Designing a minibinder for an Mth938-like protein

The target is an Mth938-like domain-containing protein from the Terrabacteria group, and the sequence used here may be just one domain of it. Its binding site is made mostly of loops.

Target sequence: MFDDPKGPIEHYSWGKFIILGEEHSEEGDSRIGKGKDIRLTGDKVRRWKARKGHVLNISMVDKVIDRNIKILVIGNGANGALTVPEEVVNYLLENGFEKVIVERTPEACRRYNKLYHAGEQVALLAHGTC

The binder is a 94-residue helical miniprotein with this starting sequence: GLEAAAQALLFGLMEQVYQDALKSGSFNFSDDDMNKLKEDFKKELEKAGMSGEEVVKLVDYQKLLAEFYRKYPNITDDQFDKTTDIAVFVAANA

On the target, the site takes in W14, the stretch from R51 to V55, a loop from N79 to T83, and the chain's end at T129 and C130. The binder faces it mainly with its fourth and fifth helices. All structures and binding effects here are computed, with none measured in a lab. Each round makes substitutions in the baseline, the best design so far, and is compared with it.

In which direction do Q to M at position 62 and F to E at position 89 push predicted binding? Sharply downward. In the starting binder, Q62 on helix 4 only grazes the target's T83, while F89 on helix 5 rests against the target's W14. The variant has no reliable pose, so its contacts can't be read. Replacing an aromatic partner for tryptophan with a charge could be costly, but either substitution may be responsible.

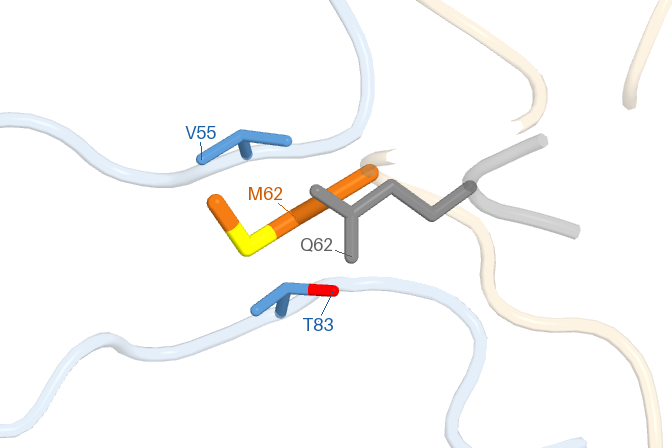
Q to M at position 62 near the target's V55 and T83, with the old side chain gray, the new one orange and target residues blue. Each close-up shows one of several predicted models, with close polar atoms joined by dashes; the discussion ignores those that don't recur across predictions.

What would you expect from D to W at position 77 together with D to Y at position 81? A steep fall in predicted affinity. Both aspartates sit on helix 5, where D77 lies against the target's K52 and D81 forms a salt bridge with the target's R51. With aromatics in their place, no convincing complex emerges. This basic patch plausibly prefers acids to bulky rings.

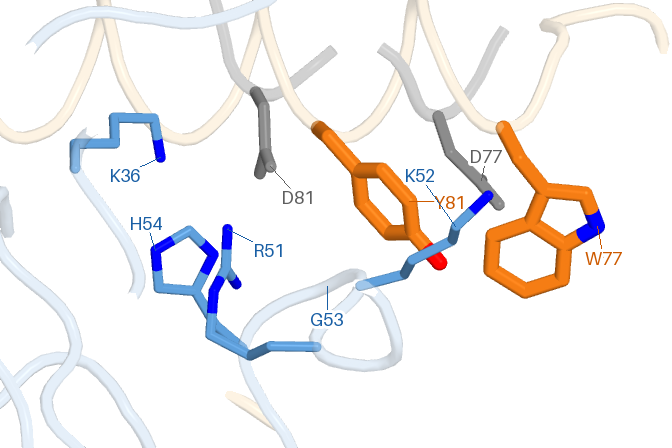
D to W at position 77 and D to Y at position 81, with the target's R51, K52, G53 and H54.

Does L to Y at position 65 improve modelled binding? Yes. The leucine, on helix 4, touches the target's H54. Tyrosine keeps that contact, reaches the target's V55 and A81, and hydrogen bonds to the backbone of that alanine. Elsewhere, the binder's D81 and V88 pick up packing against the target's H54 and N79, respectively. Spanning the two target loops probably helps, and Y65 enters the baseline.

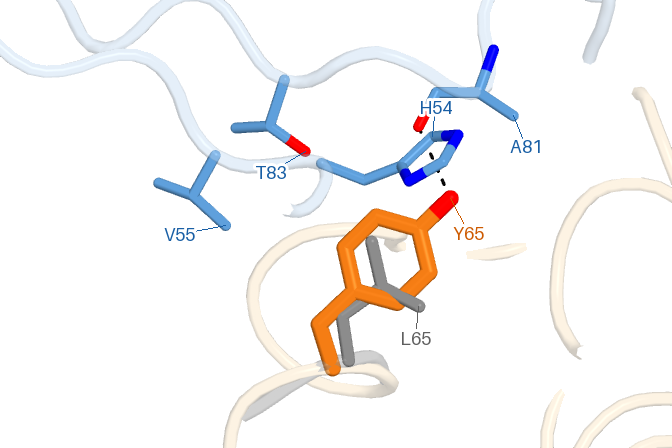
L to Y at position 65 beside the target's H54, V55 and A81, with the old binder laid onto the new pose.

Which way does D to N at position 85 move predicted binding? Far downward. The aspartate, on helix 5, makes a salt bridge with the target's K36, hydrogen bonds to its T129, and packs against T129 and C130. Neutral asparagine holds on to T129 alone, and the binder's F80 also slips off the target's H54. In this baseline, those lost contacts seem to matter.

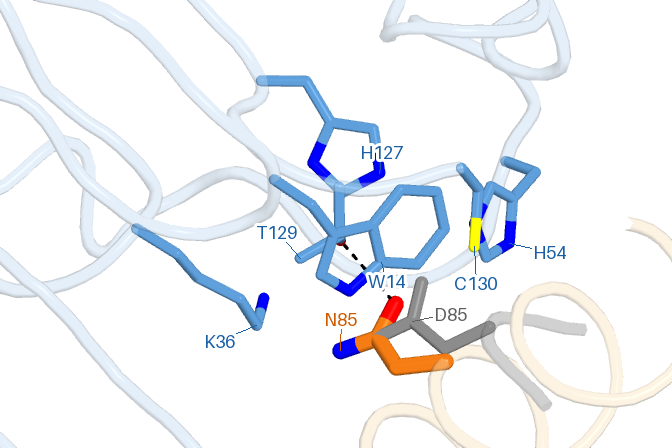
D to N at position 85, with the target's K36, T129 and C130.

Would you guess that Y to L at position 61 plus F to E at position 80 raises or lowers affinity? The prediction is lower. On helix 4, the binder's Y61 covers the target's G80 and A81, whereas leucine meets N79 and A81. On helix 5, glutamate packs against the target's H54 as phenylalanine did and adds a hydrogen bond. The binder's D78 even gains a salt bridge to the target's K52. These contacts don't explain the decline.

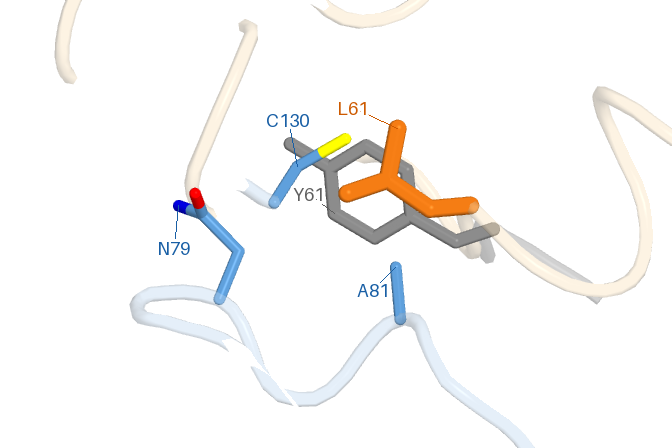
Y to L at position 61 near the target's N79 and A81, with the old binder laid onto the new pose.

Do Y to I at position 65 and D to N at position 85 improve predicted binding? No, they make it much worse, and the pose shifts. Isoleucine keeps only H54 of the tyrosine's target partners. Asparagine leaves the target's K36, T129 and C130, bonding instead to W14 and the backbone of E26. The binder's Q62 and D81 lose contacts too. Since N85 already hurts this baseline alone, the isoleucine's share is unclear.

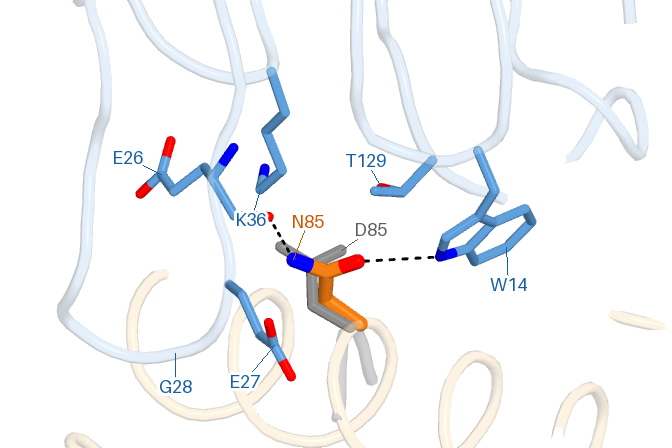
D to N at position 85 near the target's W14, E26, K36 and T129, with the old binder laid onto the new pose.

In which direction does Y to I at position 65, paired with F to E at position 80, push computed binding? Upward. Isoleucine gives up the tyrosine's hydrogen bond and its contact with the target's V55, but still spans H54 and A81. Where phenylalanine simply packed on the target's H54, glutamate also hydrogen bonds to its side chain and backbone. The binder's Q62 gains a bond to the backbone of the target's G80, though the binder's K82 loses its salt bridge to the target's D29.

A smaller residue at 65 may let the helices settle into better polar contacts, but neither substitution can take sole credit. Both join the baseline.

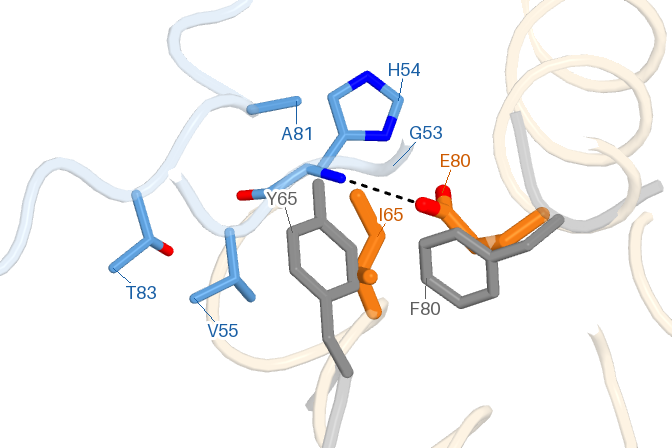
Y to I at position 65 and F to E at position 80, with the target's H54, V55 and A81.

What is your call on L to Q at position 64 with I to S at position 65? Predicted affinity drops heavily. Position 64, on helix 4, has no lasting target contact either way. Serine at 65 loses the isoleucine's packing on the target's H54 and A81, and the binder's Q62 loses contacts with the target's G80 and A81. Serine is probably too small and polar to fill the space, although Q64 could also disturb the binder's own fold.

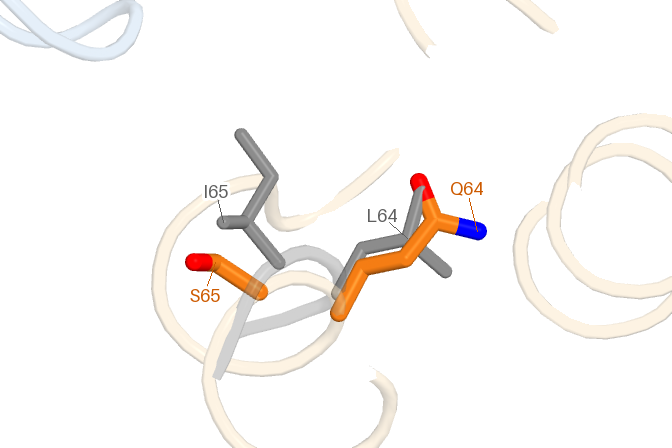
L to Q at position 64 and I to S at position 65, with the old binder laid onto the new pose and no target residue close enough to draw.

Do Q to Y at position 62 and D to H at position 81 help modelled binding? No, they hurt it badly, leaving no trustworthy pose. In the baseline, the binder's Q62 hydrogen bonds to the target's T83 and the backbone of G80 and L82. The binder's D81 pairs with the target's R51 and bonds to the backbone of G53. Tyrosine is unlikely to mimic the amide, and histidine lacks the negative charge, so either could be the cause.

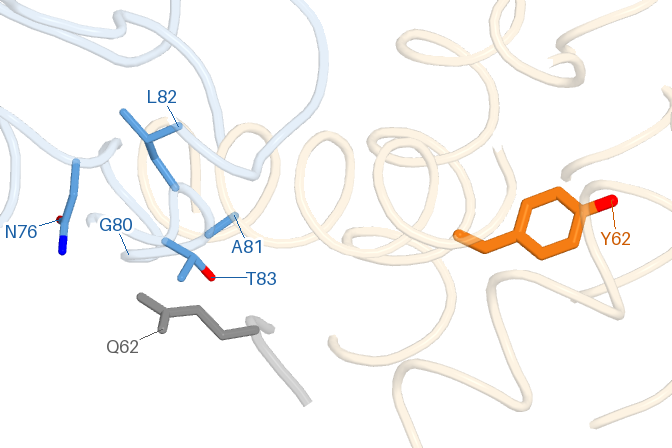
Q to Y at position 62 by the target's G80, L82 and T83, with the variant laid onto the earlier design's pose.

Where do E to R at position 80 and D to Y at position 85 take predicted binding? A long way down. Arginine hardly reaches the target's H54, losing the glutamate's hydrogen bonds. Tyrosine packs on the target's W14 and T129 and bonds to the backbone of G28, but forfeits the aspartate's K36 salt bridge and T129 hydrogen bond. The new contacts apparently can't cover those losses.

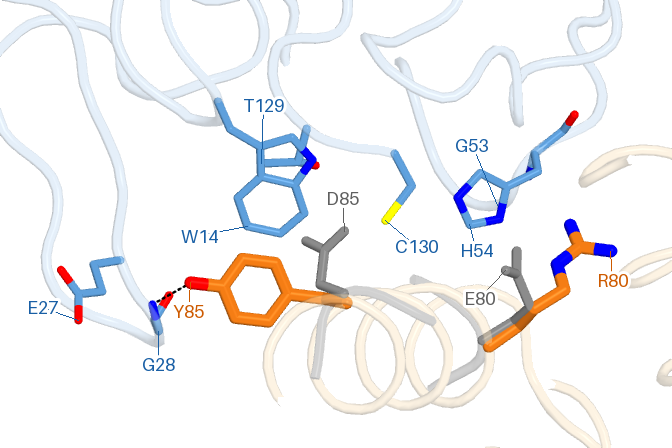
E to R at position 80 and D to Y at position 85, with the target's W14, G28, H54 and T129.

Would you expect Y to L at position 61 with D to N at position 85 to push affinity up or down? Up, according to the prediction. Leucine touches the target's N79 and A81, as tyrosine does in this baseline. Asparagine keeps the hydrogen bond and packing with the target's T129. It loses the K36 salt bridge, but also removes a negative charge from beside the target's E27, and the binder's F89 regains contact with the target's W14.

Relief of that repulsion may contribute, though the pair can't be separated. Both substitutions appear in earlier, poorer variants with Y65, which suggests that their value depends on their surroundings. L61 and N85 are carried forward.

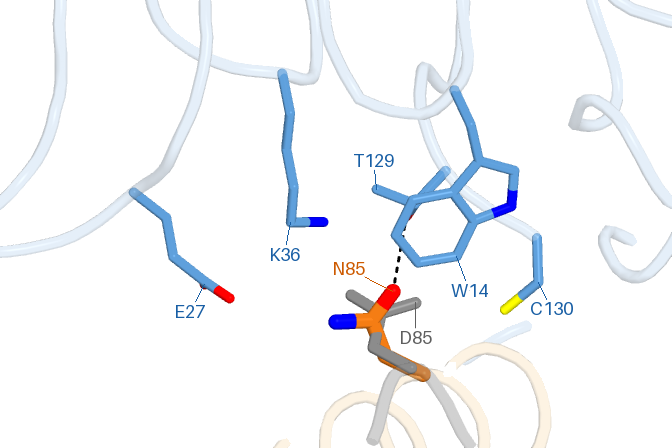
D to N at position 85, with the target's E27, K36 and T129.

Do E to Q at position 80 and F to M at position 89 improve predicted binding? No, they weaken it. Glutamine keeps the hydrogen bonds to the target's H54 but loses the packing, while methionine takes over from phenylalanine against the target's W14. With contacts so similar, the cause might be the missing charge, the missing ring, or both.

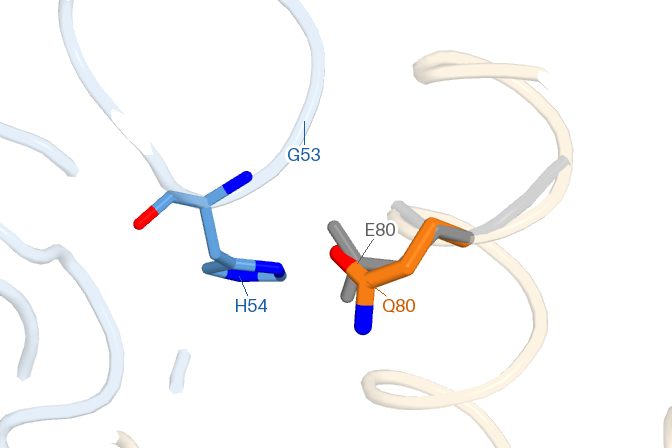
E to Q at position 80, with the target's G53 and H54.

In which direction does L to M at position 61 push computed binding? Nowhere; it stays about level. Methionine packs on the target's N79 and A81 just as leucine does, so this spot seems to accept either hydrophobic shape. The baseline keeps L61.

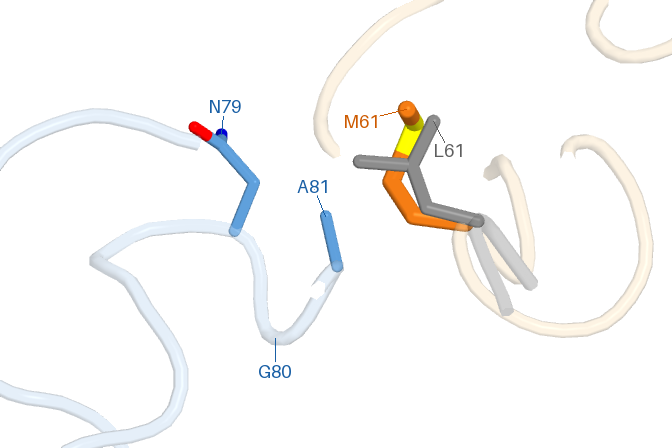
L to M at position 61, with the target's N79, G80 and A81.

What do you make of N to S at position 85? Predicted affinity falls sharply, and the binder can't be placed with confidence. Asparagine packs against and hydrogen bonds to the target's T129. Serine can form hydrogen bonds too, but may be too short to do that job here.

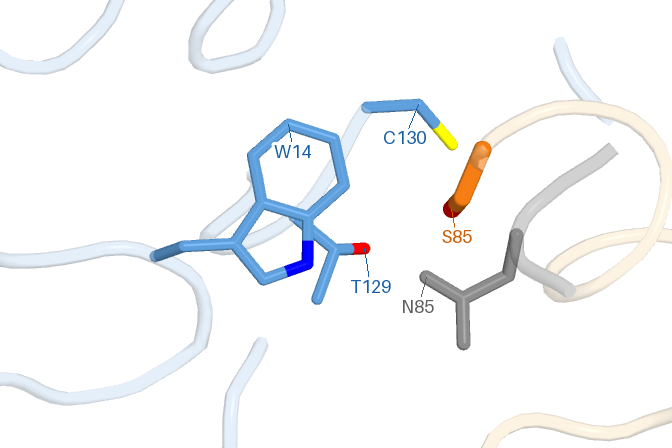
N to S at position 85, with the target's W14, T129 and C130.

Does E to V at position 80 strengthen modelled binding? No, it makes it far weaker. Valine only brushes the target's H54 and has no polar group to replace the glutamate's hydrogen bonds. The binder's D77 also loses its backbone bond to the target's G53, and some new contacts from D77 and the binder's D81 don't compensate. This lone substitution suggests that a close hold on H54 matters greatly.

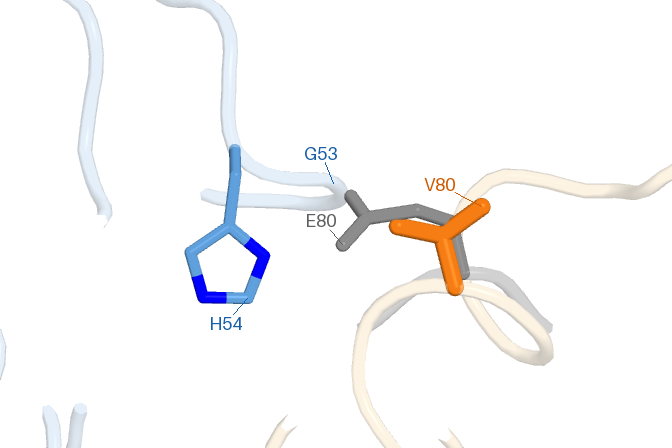
E to V at position 80, with the target's G53 and H54.

Which way does M to K at position 34 move predicted binding? It stays roughly put. This position is on helix 2, and neither residue makes steady contact with the target, which probably explains the indifference. M34 remains.

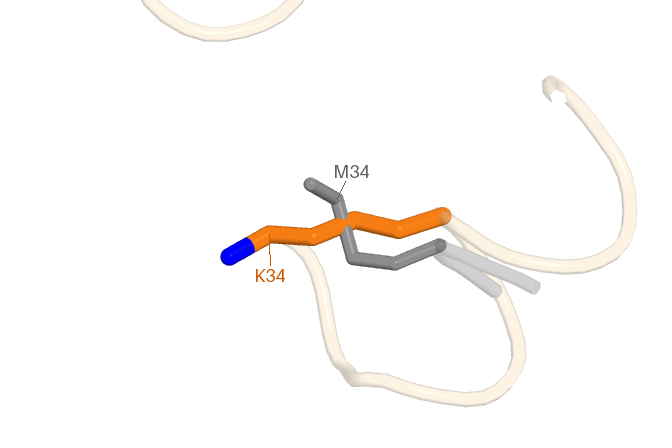
M to K at position 34, with no target residue close enough to draw.

Would you bet on L to F at position 61 plus E to K at position 80 raising or lowering affinity? Lowering it, by a wide predicted margin. Phenylalanine keeps the leucine's contacts with the target's N79 and A81. Lysine all but loses the target's H54, and the binder's D77 and D81 lose contacts with the target's G53. The lysine is the likelier cause, given the same loss of H54 with arginine and valine.

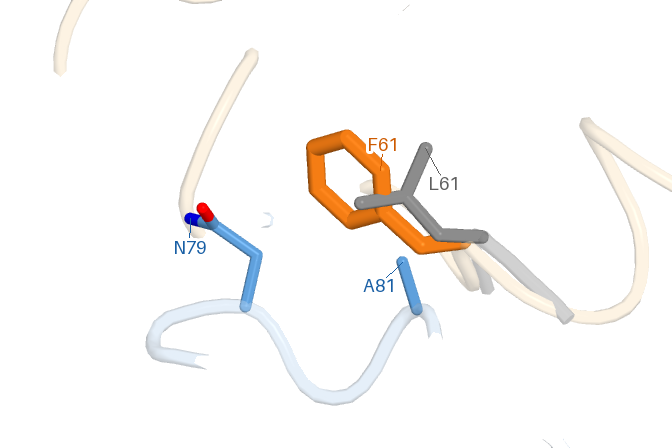
L to F at position 61, with the target's N79 and A81.

Do L to F at position 61 and N to E at position 85 improve computed binding? No, they're roughly neutral. Phenylalanine again meets the target's N79 and A81. Glutamate preserves the asparagine's contacts with the target's T129, adds packing on W14 and restores the K36 salt bridge. It also brings negative charge near the target's E27, and the binder's F89 leaves W14. Gains and losses may cancel, and the baseline stands.

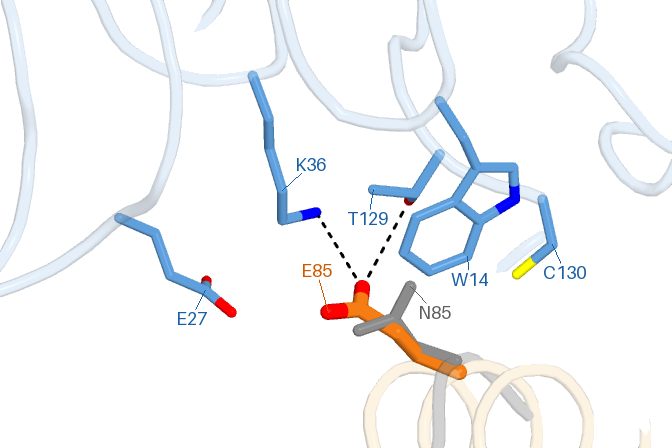
N to E at position 85, with the target's W14, E27, K36 and T129.

In which direction does D to E at position 77 push predicted binding? Neither, to speak of. Both acids lie against the target's K52 and share a backbone-to-backbone hydrogen bond with its G53, a bond that needn't depend on side-chain length. D77 stays.

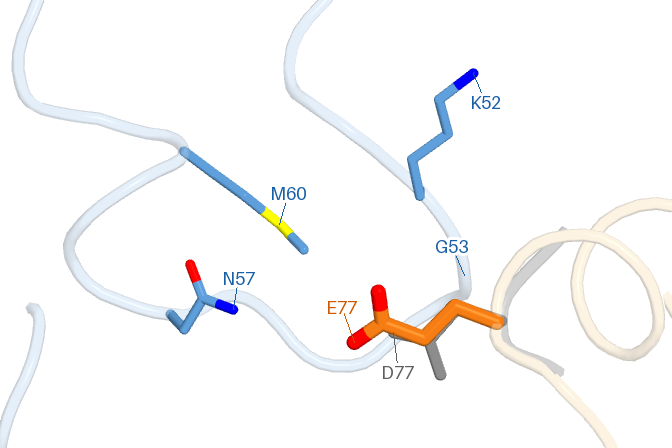
D to E at position 77, with the target's K52 and G53.

The best design overall is the one from round 11, carrying Y to L at position 61, L to I at position 65, F to E at position 80 and D to N at position 85. It is predicted to bind far better than the starting design, and its modelled interface is confident.

Final sequence: GLEAAAQALLFGLMEQVYQDALKSGSFNFSDDDMNKLKEDFKKELEKAGMSGEEVVKLVDLQKLIAEFYRKYPNITDDQEDKTTNIAVFVAANA

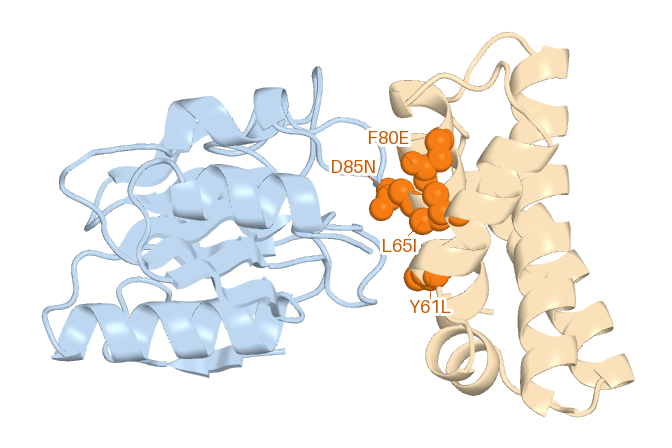
The final complex, with the target pale blue, the binder pale orange and side chains that differ from the start as orange spheres.

On helix 4, the predictions favor a hydrophobic residue at 61 against the target's N79 and A81, with leucine, methionine and probably phenylalanine all serving. At 65 they favor enough hydrophobic bulk to span the target's H54 and A81, which isoleucine provides and serine doesn't. Between them, glutamine at 62 hydrogen bonds along the target's G80 to T83 loop and looks worth keeping, although it is only ever replaced alongside another substitution.

On helix 5, they favor glutamate at 80, in combination with I65, to hold the target's H54, and argue against valine or a positive charge there. Either acid suits 77 beside the target's K52, and aspartate at 81 pairs with the target's R51; variants with rings at these positions fare poorly. Position 85 needs a polar side chain that can hydrogen bond to the target's T129. Asparagine works in the final setting, glutamate appears tolerated and serine is one to avoid. The binder's T84 and V88 pack on the target's C130, and F89 against the target's W14 is the safest choice seen at that position. Above all, the predictions favor judging these residues in combination, because a substitution that costs binding in one baseline can be part of a gain in another.